The starting design was a 71-residue minibinder that laid its second and third helices against a largely helical face of the bacterial small ribosomal subunit protein uS15.

Target sequence: MALDTAKKQEIIAKYSRGENDTGSTEVQVALITERIKYLTDHLKTNKKDHSSRLGLLKLVGQRRRLMRYLRKVDLGRWNIIKSDMGIRN

Starting design: EPEFSEEELKEAEKKLKKAAEEGKSVSELVAIAFDLAFKIVKENGGNEESLEILIEQLLEAIIELEEEKQQ

Here is the predicted structure of the unmutated complex.
Amino acid sequence: MALDTAKKQEIIAKYSRGENDTGSTEVQVALITERIKYLTDHLKTNKKDHSSRLGLLKLVGQRRRLMRYLRKVDLGRWNIIKSDMGIRN
Amino acid sequence: EPEFSEEELKEAEKKLKKAAEEGKSVSELVAIAFDLAFKIVKENGGNEESLEILIEQLLEAIIELEEEKQQ
Repeated sequence: MALDTAKKQEIIAKYSRGENDTGSTEVQVALITERIKYLTDHLKTNKKDHSSRLGLLKLVGQRRRLMRYLRKVDLGRWNIIKSDMGIRN
Repeated sequence: EPEFSEEELKEAEKKLKKAAEEGKSVSELVAIAFDLAFKIVKENGGNEESLEILIEQLLEAIIELEEEKQQ
């Protein structure tokens, strides 16, 4: 995955729920969303990269599962991250 | 703002569902989804945000179809 360290730290700082909460559901969703954006941009110019296409499907699936989990455990947090990430489902 | 209609999205989702019912592999479904997304966005003026939204929607549809097979 091609996210640089500075971008990762920015995401962690924004969505962390505490000093040691770098693996929270919101952080994971946000990091996956940035990976989706980068991979989608790559595919605009490399349309026949089938490996990246399958990778994109995997990322979308991972984010979908995390969002379903978050919705079950905390609807308020789910609403915030859904709106912030522009997720339509 | 997406520059594609809800009807275009639903039609693309129907094509994916039909292909899945015909036994197409996940790799084939993904290829179909990308072809449909590029075609729809090109027909509507090539907006990059619309492409990202449409691809994500169609990939989610593939995931739902695959989950239904495992039920």

Binder residues V30, F34, L59, I62 and I63 covered a hydrophobic patch formed by the target's L43, L56, L57 and V60. Around it, binder glutamates formed salt bridges with target K44, R63, R64 and R68. All structures were generated by a model, and the effects on binding were predicted from them rather than measured. Each mutant was made from the running best and compared with it.

The first change, V30W, replaced a valine in the binder's second helix that rested against target R53 and L57. Predicted binding was greatly diminished. The mutant could not be placed reliably on the target, perhaps because the indole ring needed much more room than valine.

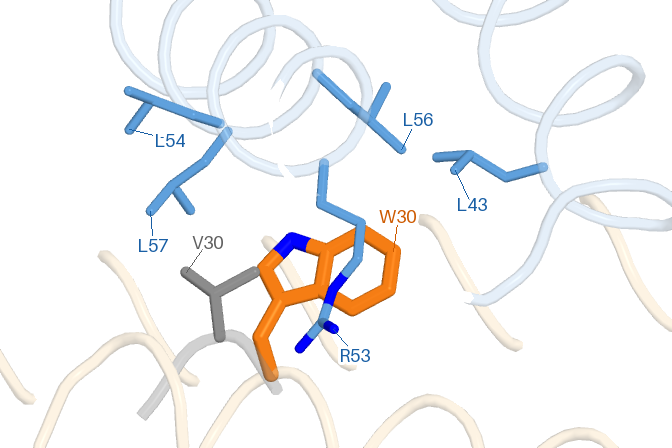
V30W near target L43, R53, L54, L56 and L57, with the old side chain gray, the new one orange and target residues blue. The close-ups each come from a single predicted structure, whose polar contacts are dashed; the text counts only contacts that most of the models share.

F38E+Q57D changed a second-helix phenylalanine lying against target K47 and a third-helix glutamine that grazed target R88 and N89. In a word, the prediction was better, and this became the running best. Binder E38 formed a salt bridge with target K47, as did D57 with target R88, while binder S27 gained hydrogen bonds to target H50 and R53. Matching acids to basic loop residues probably helped, although neither change was tested alone.

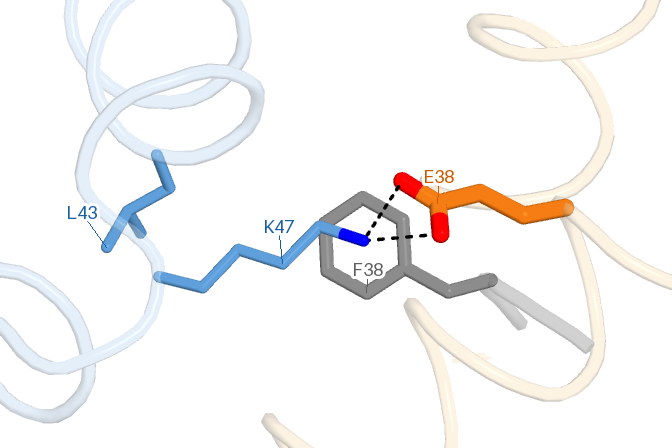
F38E beside target L43 and K47.

V30Y+E67W replaced the valine next to target R53 and L57, along with a third-helix glutamate paired with target R64 and R68. The computed result was a large loss relative to the running best. No dependable binding arrangement emerged. Crowding at position 30 and the removal of salt bridges could each have contributed.

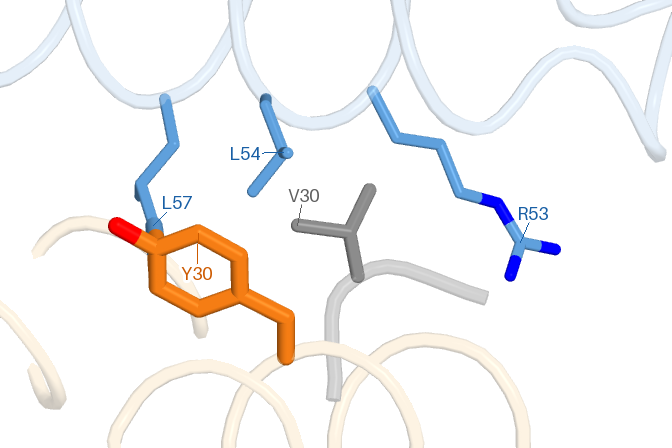
V30Y with target R53, L54 and L57.

N47S altered a binder loop residue that had no lasting contact with the target. With the running best as the baseline, predicted affinity stayed about level. Serine also stayed clear of the target, which probably explains the indifference, and the change was not kept.

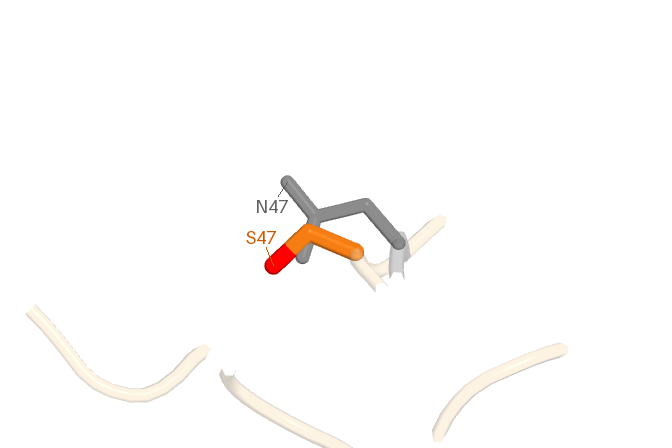
N47S, with no target residue near enough to show.

V30D put an acid in place of the valine that leaned on target R53 and L57. Modelled binding was diminished. The aspartate touched target R53 and L54 but formed no salt bridge, and binder S27 lost its hydrogen bonds. Both binder positions 26 and 30 lost contact with target L57, suggesting that this spot needed nonpolar character as well as modest size.

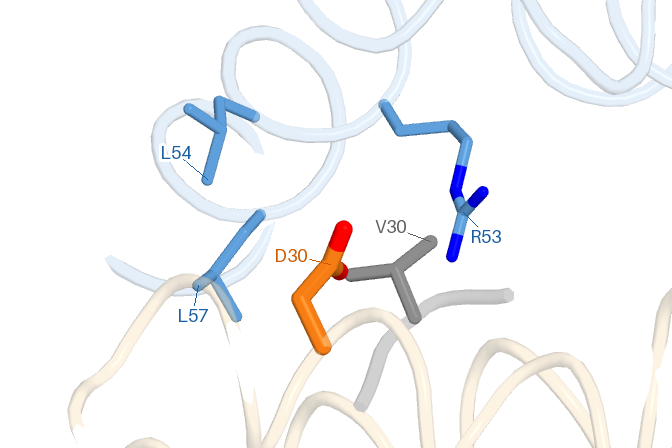
V30D among target R53, L54 and L57.

S27D+E52M changed the second-helix serine that hydrogen-bonded to target H50 and R53, and a third-helix glutamate that paired with target K44 but lay near the acidic target D41. The predicted effect was best summed up as neutral, and neither change was retained. Binder D27 kept a hydrogen bond to target H50 and made a salt bridge with target R53, while M52 settled against target K37 and T40. The salt bridge gained may have offset the one lost.

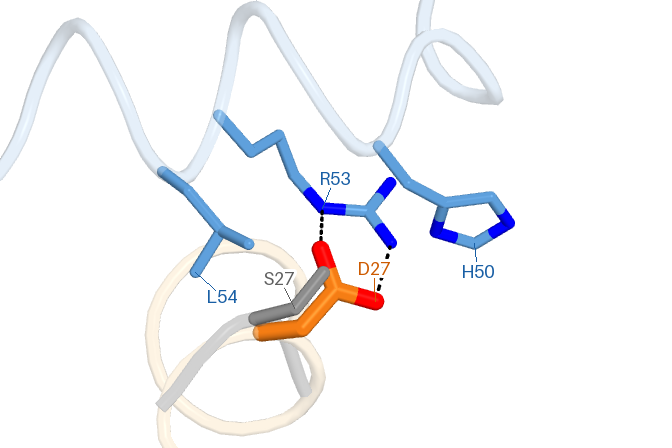
S27D next to target H50, R53 and L54.

L59Y enlarged a third-helix leucine seated on target L56, L57 and V60. For predicted binding, the result was a loss against the running best. Tyrosine reached the same residues, but binder V26 left target L57 and the hydrogen bonds of binder S27 disappeared. The larger ring may have shifted the neighbouring helix.

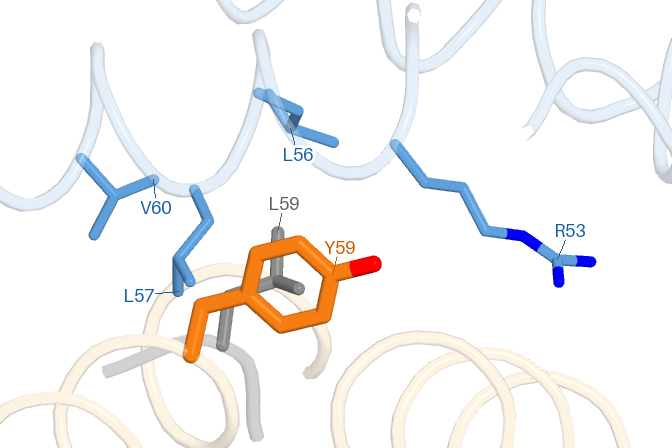
L59Y with target R53, L56, L57 and V60.

P2L replaced a loop proline near the binder's N terminus that only brushed target R88. Expected affinity remained near baseline, and the running best stood. Leucine made the same glancing contact, so this position apparently contributed little.

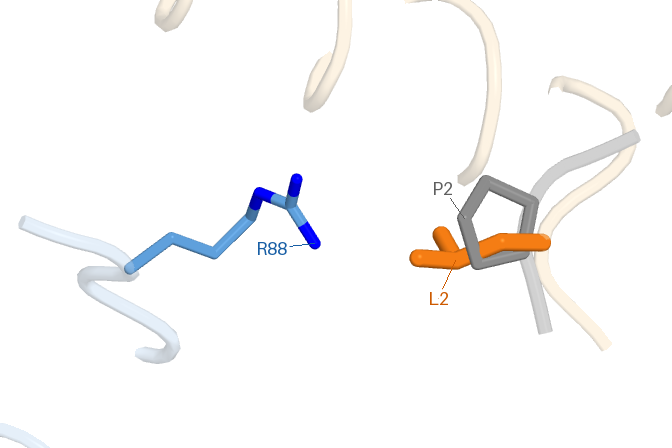
P2L and target R88.

F34R exchanged a second-helix phenylalanine that nestled against target T40, L43 and L56. Binding was sharply diminished in the prediction. Of those partners, arginine kept only L43, and binder L51 and E52 lost their interactions with target K44. A flexible cation was probably a poor substitute for a ring on a hydrophobic patch with basic surroundings.

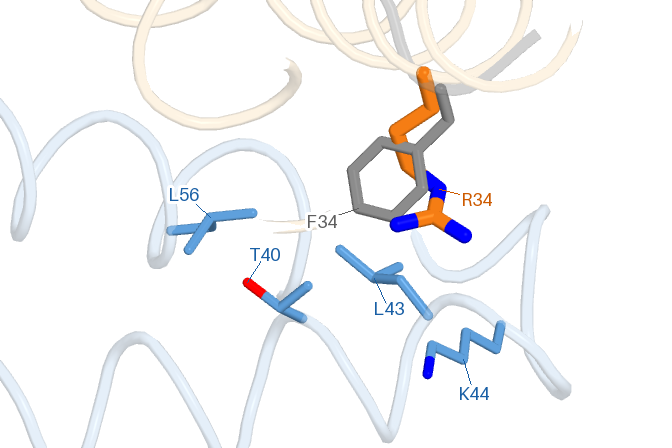
F34R facing target T40, L43, K44 and L56.

I63A shortened a third-helix isoleucine that pressed against target L57, G61 and R64. In brief, the prediction was far better, and I63A joined F38E+Q57D in the running best. Alanine only skimmed the target, binder V26 gained contact with target L54, and binder E64 lost its salt bridge to target R64. These contacts do not readily explain so large a gain. One possibility is that the branched isoleucine had kept the helices from settling comfortably.

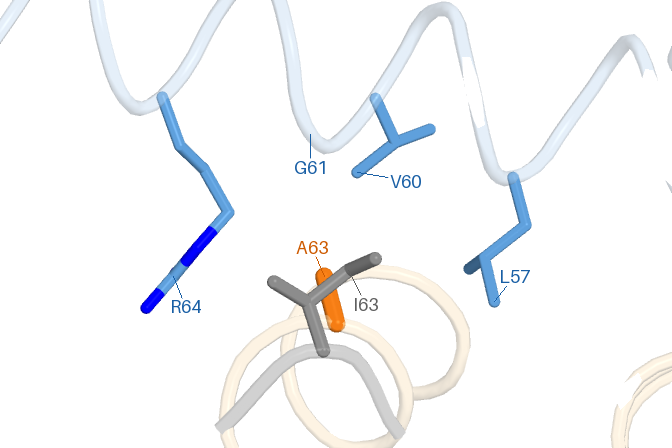
I63A opposite target L57, V60, G61 and R64.

S27P+F34W replaced the serine bonded to target H50 and R53 and the phenylalanine covering target T40, L43 and L56. The computed outcome for binding was a loss relative to the running best. Proline touched target L54 without forming those hydrogen bonds, and tryptophan met target L43 and R53 but left T40 and L56. Either the missing polar contacts or the altered ring fit could have been responsible.

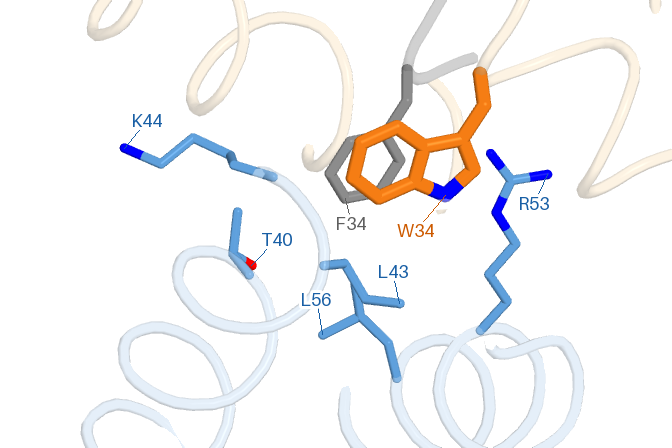
F34W amid target T40, L43, K44, R53 and L56.

L59T put a smaller, more polar residue where leucine now contacted target L56 and V60. Against the running best, predicted affinity held roughly steady, and the change was not adopted. Threonine scarcely reached the patch, and binder E56 lost its salt bridge to target R63. Taken with L59Y, this suggested that the position tolerated shrinking more readily than growth, although the two were tested in different backgrounds.

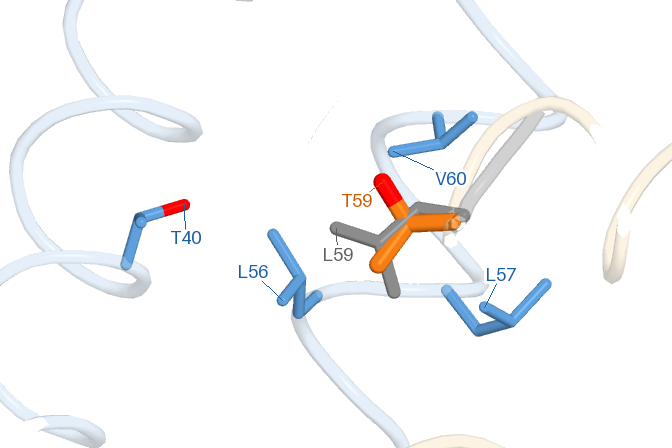
L59T near target T40, L56, L57 and V60.

I40V trimmed an isoleucine in the binder's second helix that made no consistent target contact. Modelled binding was preserved, and the running best stayed in place. Valine likewise lay outside the interface, presumably too far away for so small a change to matter.

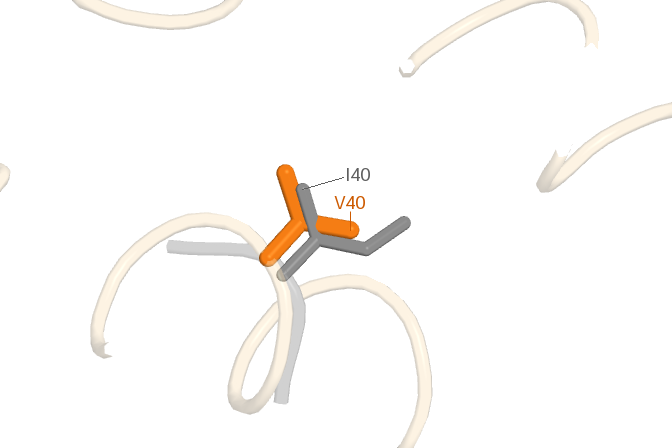
I40V, with no target residue within drawing distance.

F34T+E38R removed the ring lying on target T40, L43 and L56 and reversed the charge paired with target K47. The short verdict from the prediction was far worse. Threonine made no stable contact, and arginine placed a positive charge near target K47. Lost hydrophobic contact and charge repulsion were both plausible causes, but their shares could not be separated.

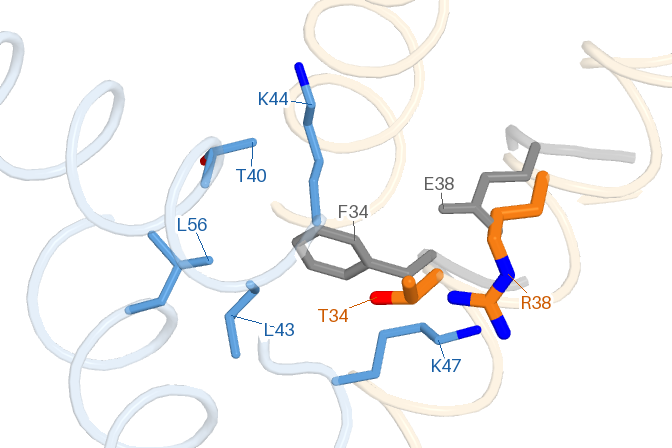
F34T+E38R with target T40, L43, K44, K47 and L56.

S27W+A31D changed the serine that bonded to target H50 and R53 and an alanine, one turn along, that touched the same arginine. Predicted binding showed a loss compared with the running best. Tryptophan lay against target H50, S51 and L54, while aspartate hydrogen-bonded to target H50 and paired with R53. However, binder F34 lost target T40 and L56, so the new contacts may have come at the expense of the hydrophobic core.

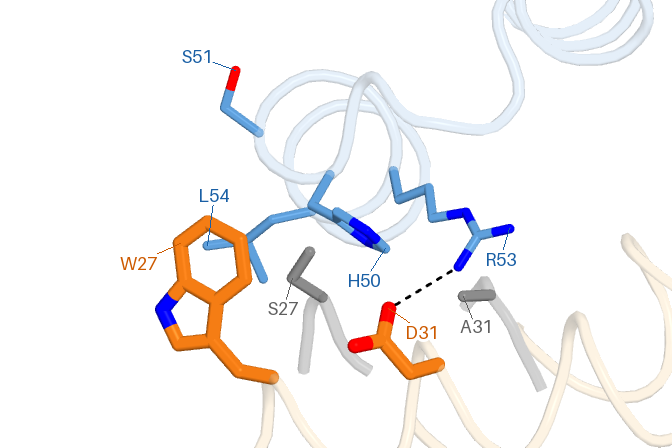
S27W+A31D beside target H50, S51, R53 and L54.

V30W+E38Y replaced the valine now resting on target R53 and the glutamate bridging to target K47. Relative to the running best, it greatly lowered expected affinity. Tryptophan reached target L43, R53, L56 and L57 and hydrogen-bonded to the R53 backbone, yet binder S27 lost its hydrogen bonds and tyrosine hardly met target K47. As with V30W alone, bulk probably disturbed the fit, and the lost salt bridge may have added to the cost.

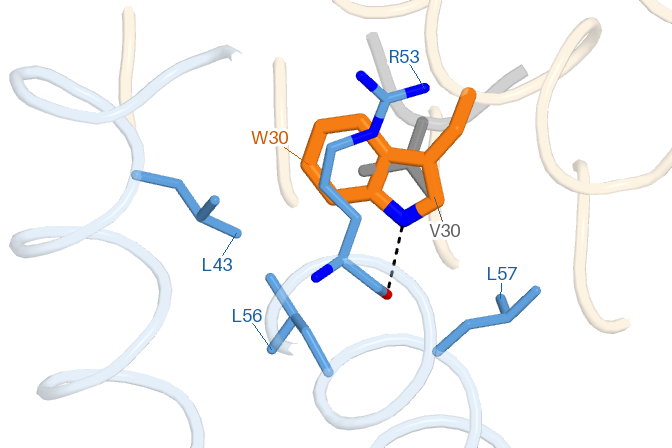
V30W against target L43, R53, L56 and L57.

S27Y substituted an aromatic residue for the serine hydrogen-bonded to target H50 and R53. Computed binding was diminished. Tyrosine kept a bond to target H50 and touched L54, but the bond to target R53 went, as did binder A31's contact with that arginine. A short polar side chain seemed better able to engage both partners.

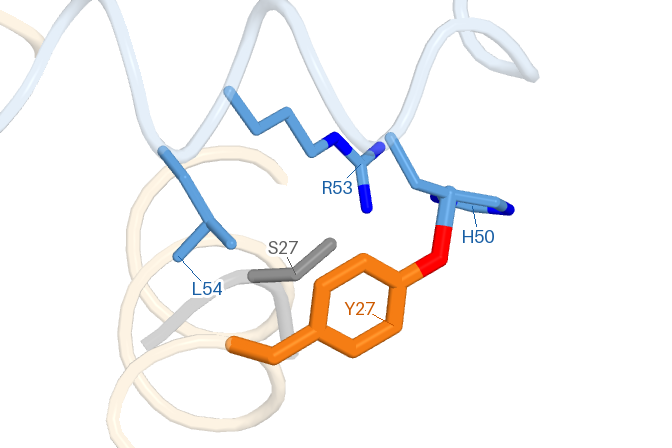
S27Y alongside target H50, R53 and L54.

L59D+I62F changed two third-helix residues, the leucine lying over target L56 and V60 and the isoleucine resting on target L57. Summed up, the prediction was far worse, and the running best was retained. The model found no trustworthy placement for this mutant, so its new contacts could not be read. An acid facing the hydrophobic patch or a bulkier ring beside target L57 may have spoiled the fit, but neither change was tested alone.

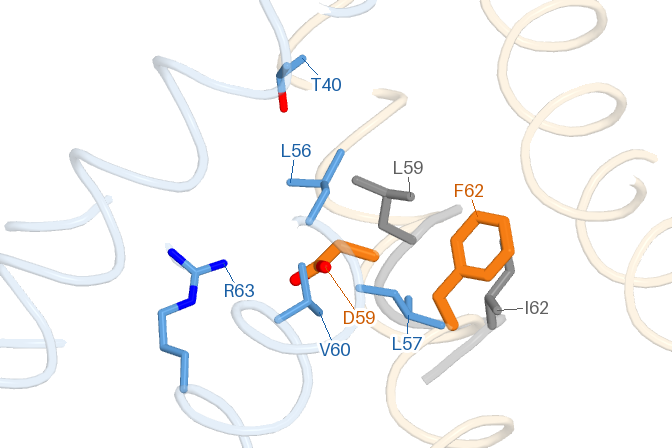
L59D+I62F superimposed on the running best's binding position, with target T40, L56, L57, V60 and R63.

The best design overall was F38E+Q57D+I63A, which had a confidently modelled interface and was predicted to bind far better than the start.

Final design: EPEFSEEELKEAEKKLKKAAEEGKSVSELVAIAFDLAEKIVKENGGNEESLEILIEDLLEAIAELEEEKQQ

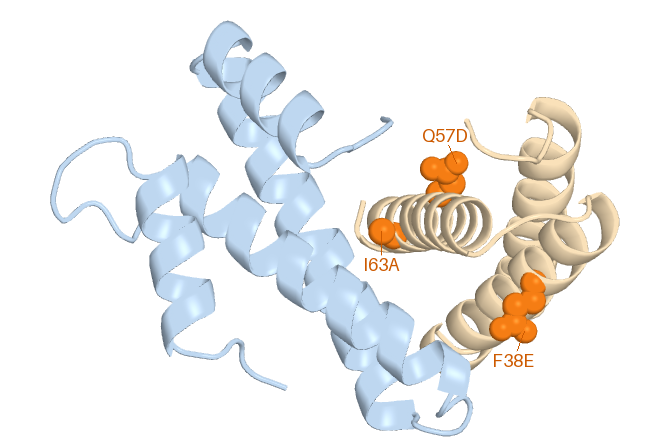
The whole final complex, with the target pale blue, the binder pale orange and the side chains changed by F38E+Q57D+I63A as orange spheres.

Against uS15, the predictions favored a closely fitted hydrophobic centre with an acidic rim. On the binder's second helix, that meant phenylalanine at 34 over target T40, L43 and L56, a compact nonpolar residue at 30, and a short hydrogen-bonding residue at 27 facing target H50 and R53. Binder V26 and I62 covered target L57. On the third helix, alanine was much preferred to isoleucine at 63, while 59 accepted leucine or threonine.

At the rim, the favored design gained acids at binder positions 38 and 57, opposite target K47 and R88. It also kept glutamates at 48, 52, 56, 60 and 67 to meet target K44, R63, R64 and R68. The predictions argued against large aromatics at binder positions 27, 30 and 59, an acid at 30 and arginine at 34. Other replacements of F34, loss of the acid at 38 and an acid at 59 were also disfavored, though only in combination with other changes.